# Fitting a minibinder to a bacterial thioredoxin

Exposed tryptophans need a partner to shield them from water, while nearby arginines need water or other polar groups to satisfy them. This site on a bacterial thiol reductase thioredoxin presents both, mostly on loops, so a binder has to cover nonpolar surface without stranding charges.

Target sequence: MTPPTPLPPYSPETLGRAEADALPGPTVLEFGANWCSICQGATPAIAEALAGKALRHLRIEDGRGRPLGRAYGVKLWPTLVMLQDGREVARVVRPQGPQDVTTALATLTG

Starting minibinder, 87 residues: QEVEVREDERYVIIELPEDVYQGPGAHLYVNKETGKLEVRVKDENGREDVMSTSLKHLAMMFDDEEDFQKVKRAAERALRRYGLLNQ

Modelled complex:
């Protein structure tokens, strides 16, 4: 059995809310922190759910000095915000298994 | 100005500001025996999640340095009171 491909670490945001609102197609913005044990525990489920999907997946640091997560009202980590052509169509807070993520992915087109 | 602090038999329990990124009602637990720090928070289903932490990582949860310093002072006071301040 092949283990899931590791996701990249969370990194500083490279876009603001206005730029995110303009992103074409399906996007998953995942907010969290690299030191967060809850985020670490959820990573295999997120990786499994997103494997092979034709979408943009950005793992974005949230917390002190990070305005993008605040613009989306992120309060708990990890939070996945699902955008279609920049419009939020779903979000998943603290997924407990890959099905939580795949159920929300069904709201995306393309 | 100072954060609310309470105790039970095992923990000093420090209320975190409501705008902290782990959600409203988050609390910092200082273990009186070990000095271990944990953030505890309930999700929307009422399940309590426990996240081990440190003062360094805790700082990243605050937008306001003064709010972090209030919590840090309370945690360090607790650690000192129980002979566990060694950072």
């Amino acid at each position: 059995m092949t283990p899931p491909t590791p996701l990249p670490p969370y990194s500083p945001e490279t876009l603001g809310r206005a730029e995110a609102d303009a992103l074409p197609g399906p996007t998953v913005l995942e907010f969290g922190a690299n030191w967060c044990s809850i985020c670490q525990g959820a990573t295999p489920a997120i990786a499994e759910a997103l494997a092979g999907k034709a979408l943009r997946h950005l793992r974005i640091e949230d917390g002190r000095g990070r305005p993008l997560g605040r613009a989306y009202g992120v309060k708990l980590w990890p939070t996945l915000v699902m955008l279609q052509d920049g419009r939020e169509v779903a979000r998943v807070v603290r997924p407990q298994g890959p099905q939580d993520v795949t159920t929300a992915l069904a709201t995306l087109t393309g | 100005q100072e954060v609310e602090v309470r105790e039970d038999e095992r923990y000093v329990i420090i209320e975190l500001p409501e705008d902290v990124y782990q959600g409203p009602g988050a609390h910092l637990y200082v273990n009186k025996e070990t000095g271990k720090l944990e953030v505890r928070v309930k999700d929307e289903n009422g399940r309590e999640d426990v996240m081990s932490t440190s003062l360094k990582h805790l700082a990243m949860m605050f937008d306001d340095e003064e709010d972090f310093q209030k919590v840090k002072r309370a945690a360090e006071r607790a650690l000192r009171r129980y002979g566990l301040l060694n950072q």

All structures and effects on binding described here come from a structure prediction model, not from experiments.

At the start, a binder loop carrying Y21 and Q22 lies against target W77. Binder strand 5 runs past target W35, C36, I38 and R94, while helix 1 and the residues after it meet target W35, R64 and R70. Each design makes one edit to the binder of the best design so far and is compared with it.

## 1. M60→H

Binder M60, in helix 1, forms a backbone-to-backbone hydrogen bond with target R64. Histidine leaves predicted affinity about the same and is not kept. The bond persists, as is reasonable for a contact that uses no side-chain atoms.

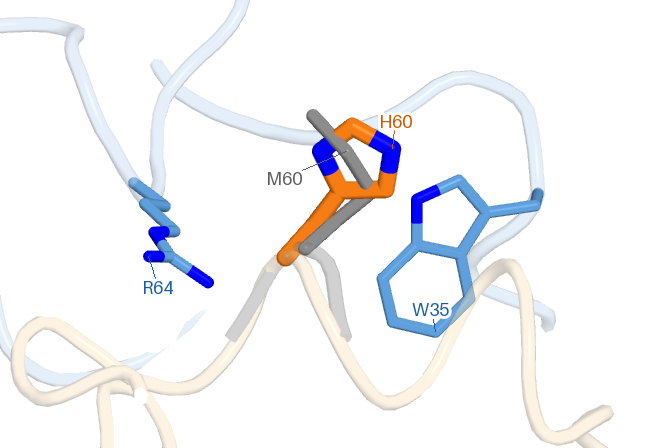
M60→H near target W35 and R64, with the old side chain gray, the new one orange and target residues blue. These views use one predicted model apiece and draw its polar contacts as dashes; only those that persist from model to model count as bonds in the text.

## 2. E65→I

In helix 2, binder E65 rests against target R64 and forms a salt bridge with it. Isoleucine is predicted to be tolerated, without a gain, so E65 stays. I65 only grazes the arginine, and binder G23 loses its backbone bond to target K75. The salt bridge appears dispensable here.

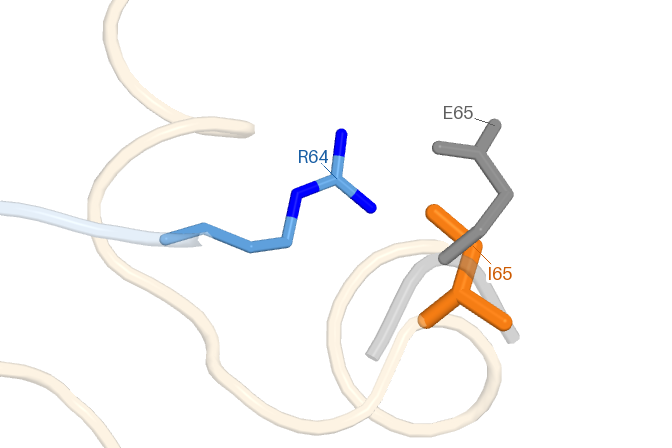
E65→I beside target R64.

## 3. E65→D

This edit shortens the glutamate paired with target R64 by one methylene, preserving its charge. Predicted binding is weaker, and the edit is dropped. The model cannot place this design reliably, but the tolerance of isoleucine suggests that side-chain reach or nonpolar bulk matters more than charge.

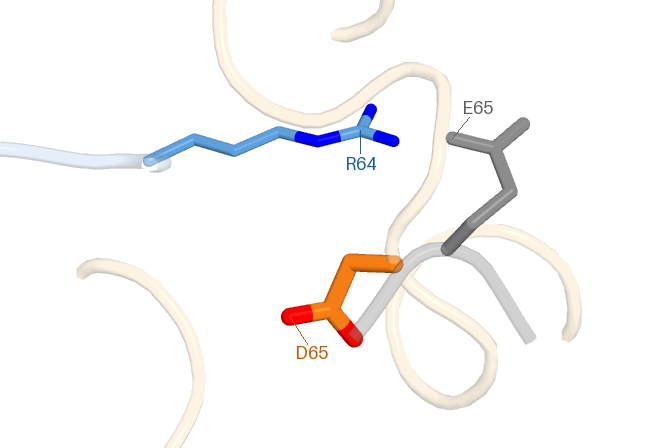
E65→D near target R64, with the variant laid onto the earlier design's pose.

## 4. Y21→H

Binder loop residue Y21 lies against target G63 and W77 and hydrogen-bonds to target R70. The histidine design ranks about level, and tyrosine is retained. H21 makes only glancing contacts with target D62, G63, R70, V74, K75 and W77, so a smaller polar ring may suffice even when loosely seated.

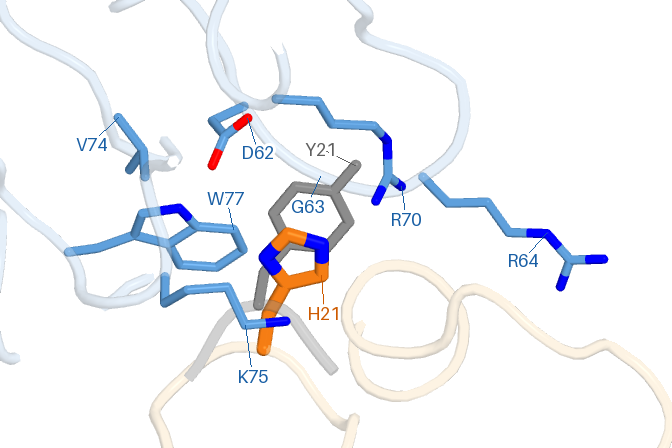
Y21→H among target D62, G63, R70, K75 and W77.

## 5. D19→Q

D19, in the same binder loop, has no consistent target partner. Replacing the acid with a neutral amide makes little difference to predicted binding and is not adopted. Q19 finds no lasting partner either, and binder Q22 stops leaning on target W77 at no evident cost.

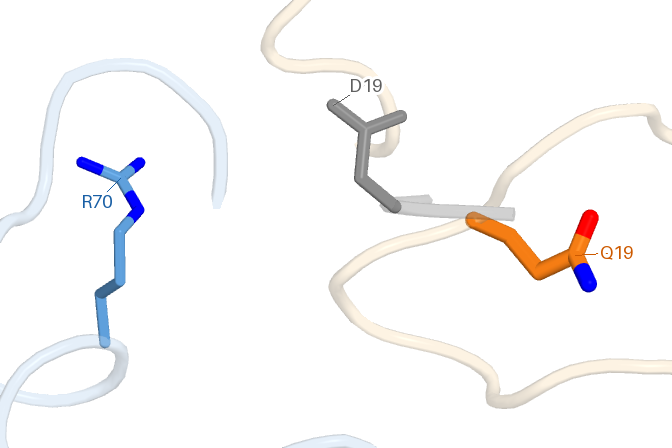
D19→Q near target R70.

## 6. Q22→N

Binder loop residue Q22 pairs its backbone with that of target K75, touches target W77 and hydrogen-bonds to target R94. With the shorter amide, predicted affinity is essentially unchanged, so Q22 remains. N22 merely brushes K75, and the neighbouring bond from binder G23 disappears. The contacts do not explain why these losses cost so little.

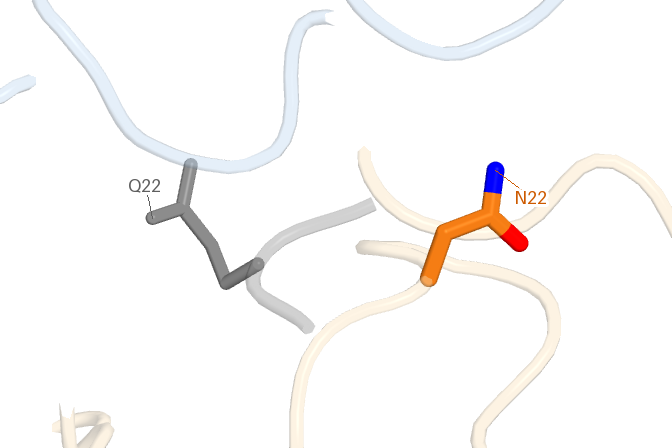
Q22→N, with the old binder laid onto the new pose.

## 7. S52→N

On strand 5, binder S52 scarcely reaches target S37. Asparagine is expected to enhance affinity, and this becomes the best design so far. N52 makes a backbone hydrogen bond with S37. Binder Y21 also gains a bond to the target G63 backbone and binder V41 meets target R94, although binder E65 loses its packing against target R64. The benefit may come from a small resettling of the interface.

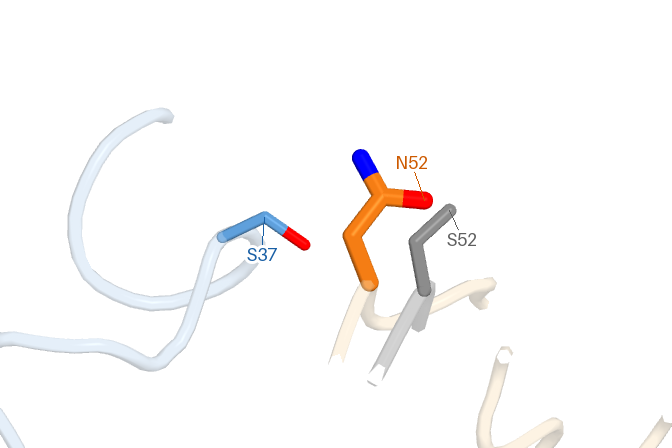
S52→N beside target S37.

## 8. Y21→F

Binder Y21 now contacts target D62, G63, R70 and W77, with hydrogen bonds to R70 and the G63 backbone. Phenylalanine removes its hydroxyl. Predicted affinity decreases sharply, and the edit is discarded. No dependable pose emerges, but since histidine is tolerated, this spot probably needs a ring capable of hydrogen bonding.

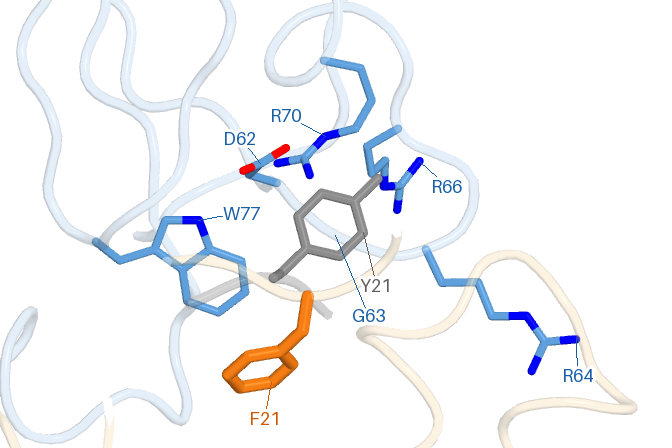
Y21→F among target D62, G63, R70 and W77.

## 9. V41→T

Binder V41, on strand 4, sits against target R94. Threonine swaps one methyl for a hydroxyl. The design ranks higher and is carried forward. T41 hydrogen-bonds to R94 and touches target L76, while binder D49 shifts its packing from target I38 to R94. A partly polar side chain plausibly suits this border between a leucine and an arginine.

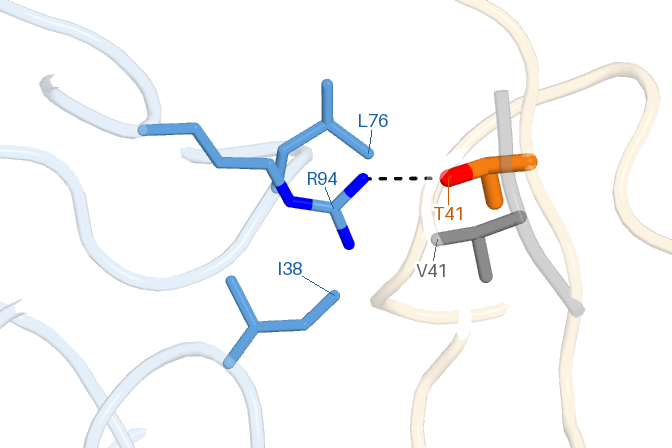
V41→T with target I38, L76 and R94.

## 10. M60→E

This edit puts an acid at binder M60, whose backbone bonds to target R64. Predicted binding holds steady, and methionine stays. E60 keeps that bond and adds a salt bridge to target R66, but hydrogen bonds are lost from binder D19 and Y21 to target R70, and from binder F62 to R64. Gains and losses may cancel.

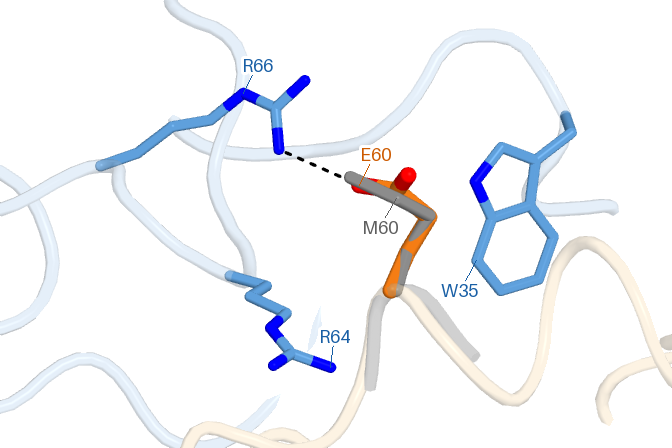
M60→E with target W35, R64 and R66.

## 11. D43→V

Binder D43, on strand 4, makes no sustained contact with the target. Valine is predicted to be advantageous and joins the best design so far. V43 just skims target L76, and binder T41 loses its hydrogen bond to target R94. Such light contact explains little; valine may instead help by favoring the strand or removing a charge near the leucine.

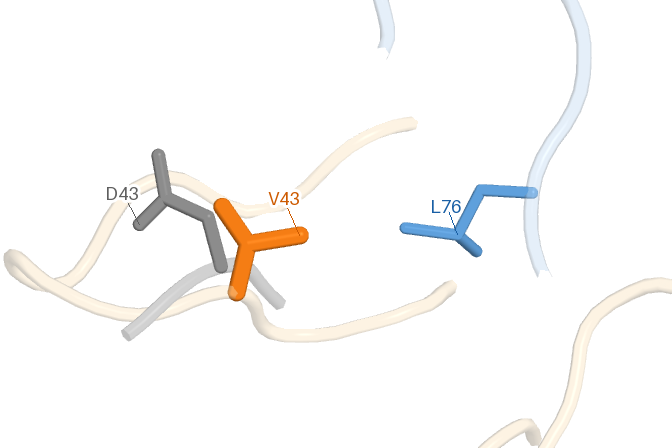
D43→V near target L76.

## 12. M51→Y

From strand 5, binder M51 nestles against target W35, C36 and I38. Tyrosine is expected to reduce affinity greatly and is rejected. The binder's placement becomes uncertain. A likely reason is that a rigid ring cannot follow a contour that flexible methionine fits.

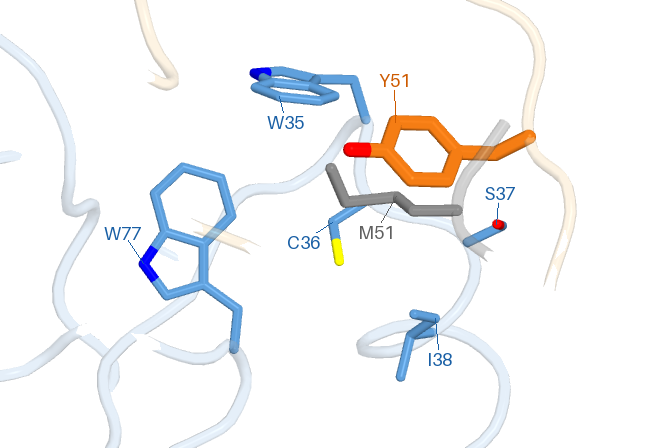
M51→Y among target W35, C36, S37, I38 and W77.

## 13. S54→P

Binder S54 lies in the loop before helix 1, with no stable target contact. Predicted affinity increases with proline, which is kept. P54 has no regular partner either, but neighbouring binder T53 now rests on target W35. Proline restricts the backbone and may hold the loop in a shape that suits the tryptophan.

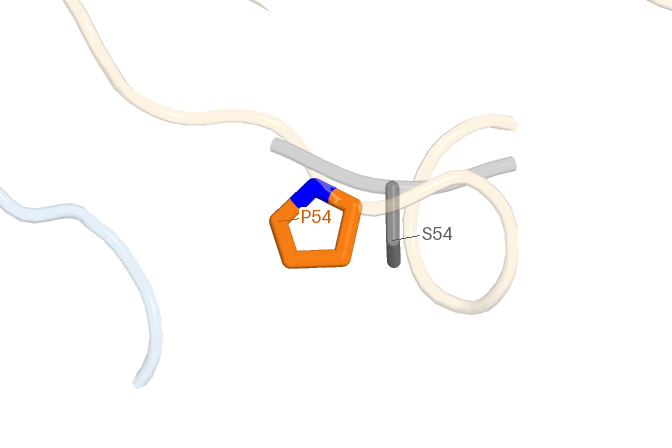
S54→P in its binder loop.

## 14. F62→I

Binder F62, in the loop after helix 1, makes a backbone hydrogen bond with target R64. The isoleucine design ranks far lower and is set aside. I62 hardly meets R64, and binder D63 takes up a backbone bond there. Packing is lost between binder Q22 and target L76, and between binder T53 and target W35. These scattered changes suggest that phenylalanine supports the binder's own shape.

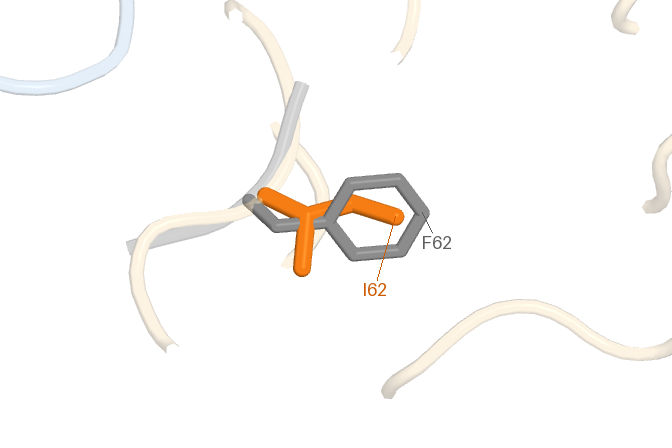
F62→I in its binder loop.

## 15. N52→Q

Binder N52 makes a backbone hydrogen bond with target S37 from strand 5. Lengthening the amide is predicted to be neutral, so asparagine remains. Q52 preserves the bond and adds packing against S37, which apparently contributes little.

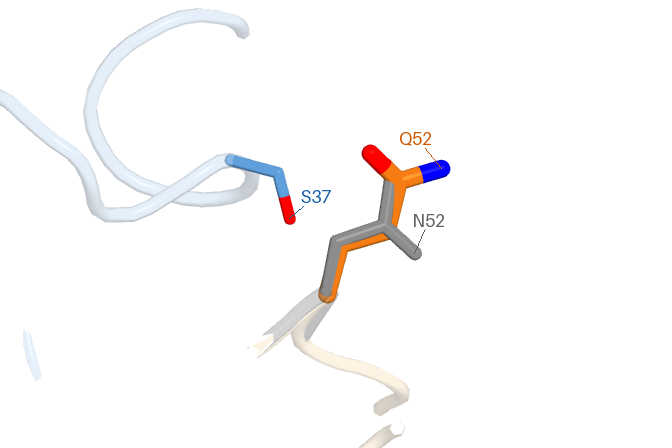
N52→Q beside target S37.

## 16. Q22→E

Binder Q22 now touches target L76 and W77 and hydrogen-bonds to target R94 and the backbones of K75 and W77. With similarly shaped glutamate, predicted binding is much weaker, and the edit is dropped. E22 keeps the K75 and L76 contacts and forms a salt bridge with R94, but loses both W77 contacts. Unlike either amide, its side chain cannot donate a hydrogen bond, and partly burying its charge may be costly.

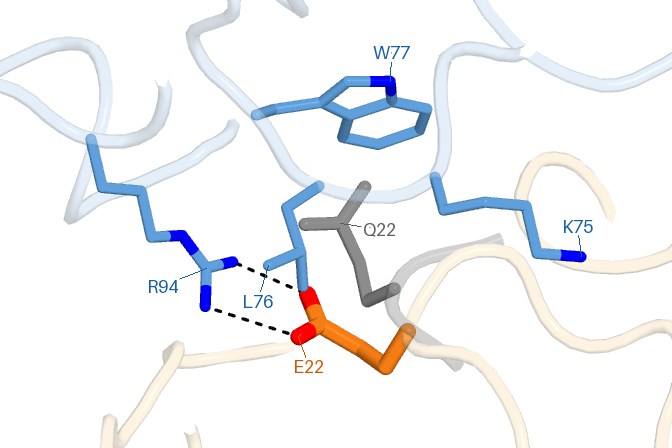
Q22→E with target K75, L76, W77 and R94.

## 17. E65→A

Binder E65 again lies along target R64 and pairs with its charge. Trimming it to alanine is predicted to be damaging, so glutamate stays. A65 has no persistent target contact, and binder F62 loses its bond to R64, though binder N52 gains packing on target S37. As with aspartate, the side chain may be too small.

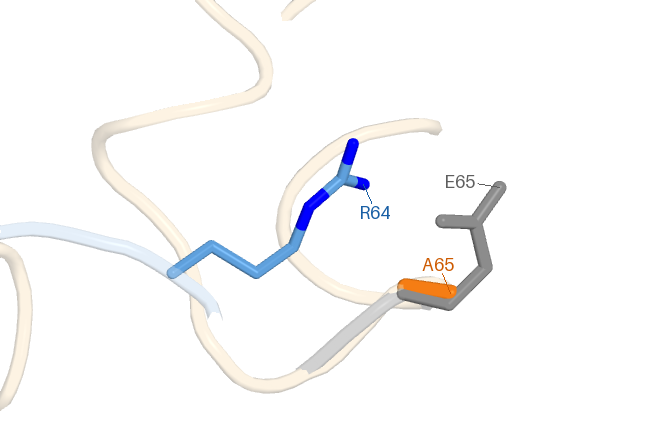
E65→A near target R64.

## 18. D49→T

On strand 5, binder D49 presses against target R94 and forms a salt bridge with it. Predicted affinity decreases steeply with threonine, which is not kept. T49 still touches and hydrogen-bonds to R94, while binder M60 loses its packing on target R64. A neutral hydroxyl seems a poor substitute for the charge pair.

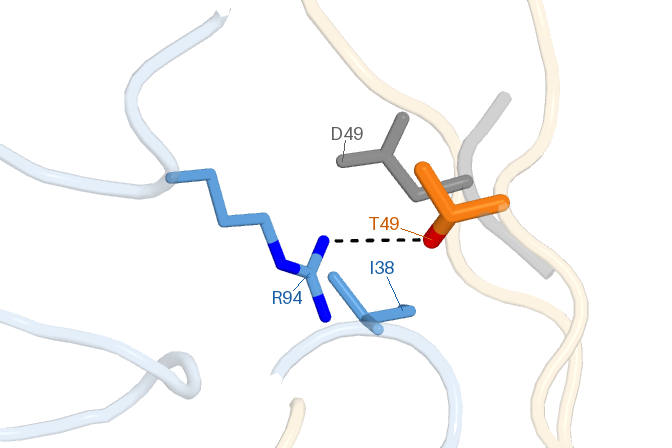
D49→T with target I38 and R94.

## The best design and what this target wants

Design 13 is the overall best, carrying V41→T/D43→V/S52→N/S54→P. It ranks far higher than the start, and its interface is predicted with confidence.

Final sequence: QEVEVREDERYVIIELPEDVYQGPGAHLYVNKETGKLEVRTKVENGREDVMNTPLKHLAMMFDDEEDFQKVKRAAERALRRYGLLNQ

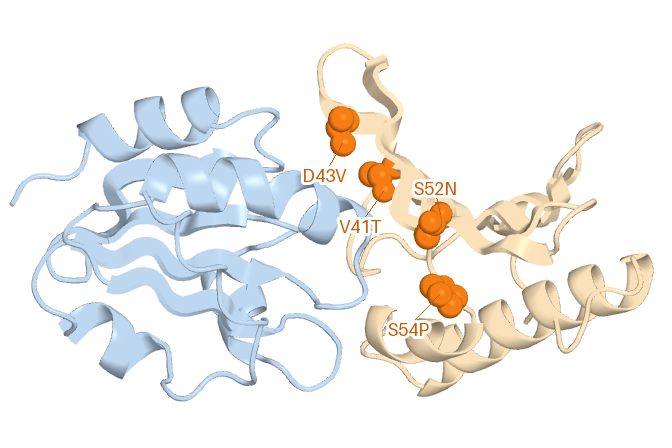
The whole final complex, with the target pale blue, the binder pale orange and side chains that differ from the start as orange spheres.

The predictions favor nonpolar cover for the target's tryptophans: binder M51, T53, H57 and M61 surround W35, and binder Y21, Q22 and M61 meet W77. They prefer flexible methionine at binder position 51, a ring with a polar group at 21 and a neutral amide at 22. Binder T53, H57 and M61 are never edited, so their individual importance is untested.

The target's arginines differ in their predicted needs. R94 favors an acid at binder position 49, whereas R64 accepts glutamate or isoleucine at binder position 65. Target R70 pairs with binder D63, also untested. Binder position 60 bonds through its backbone and tolerates both replacements tried, while 62 favors phenylalanine, perhaps for structural support.

The predicted gains come from binder positions with little or no initial contact: threonine at 41, valine at 43, asparagine or glutamine at 52, and proline at 54. The predictions argue against a wholly nonpolar ring at 21, an acid at 22, loss of the charge at 49, a bulky ring at 51, isoleucine at 62 and a short side chain at 65. They also favor judging an edit by its effect on the whole interface, since neither new salt bridge improves predicted binding.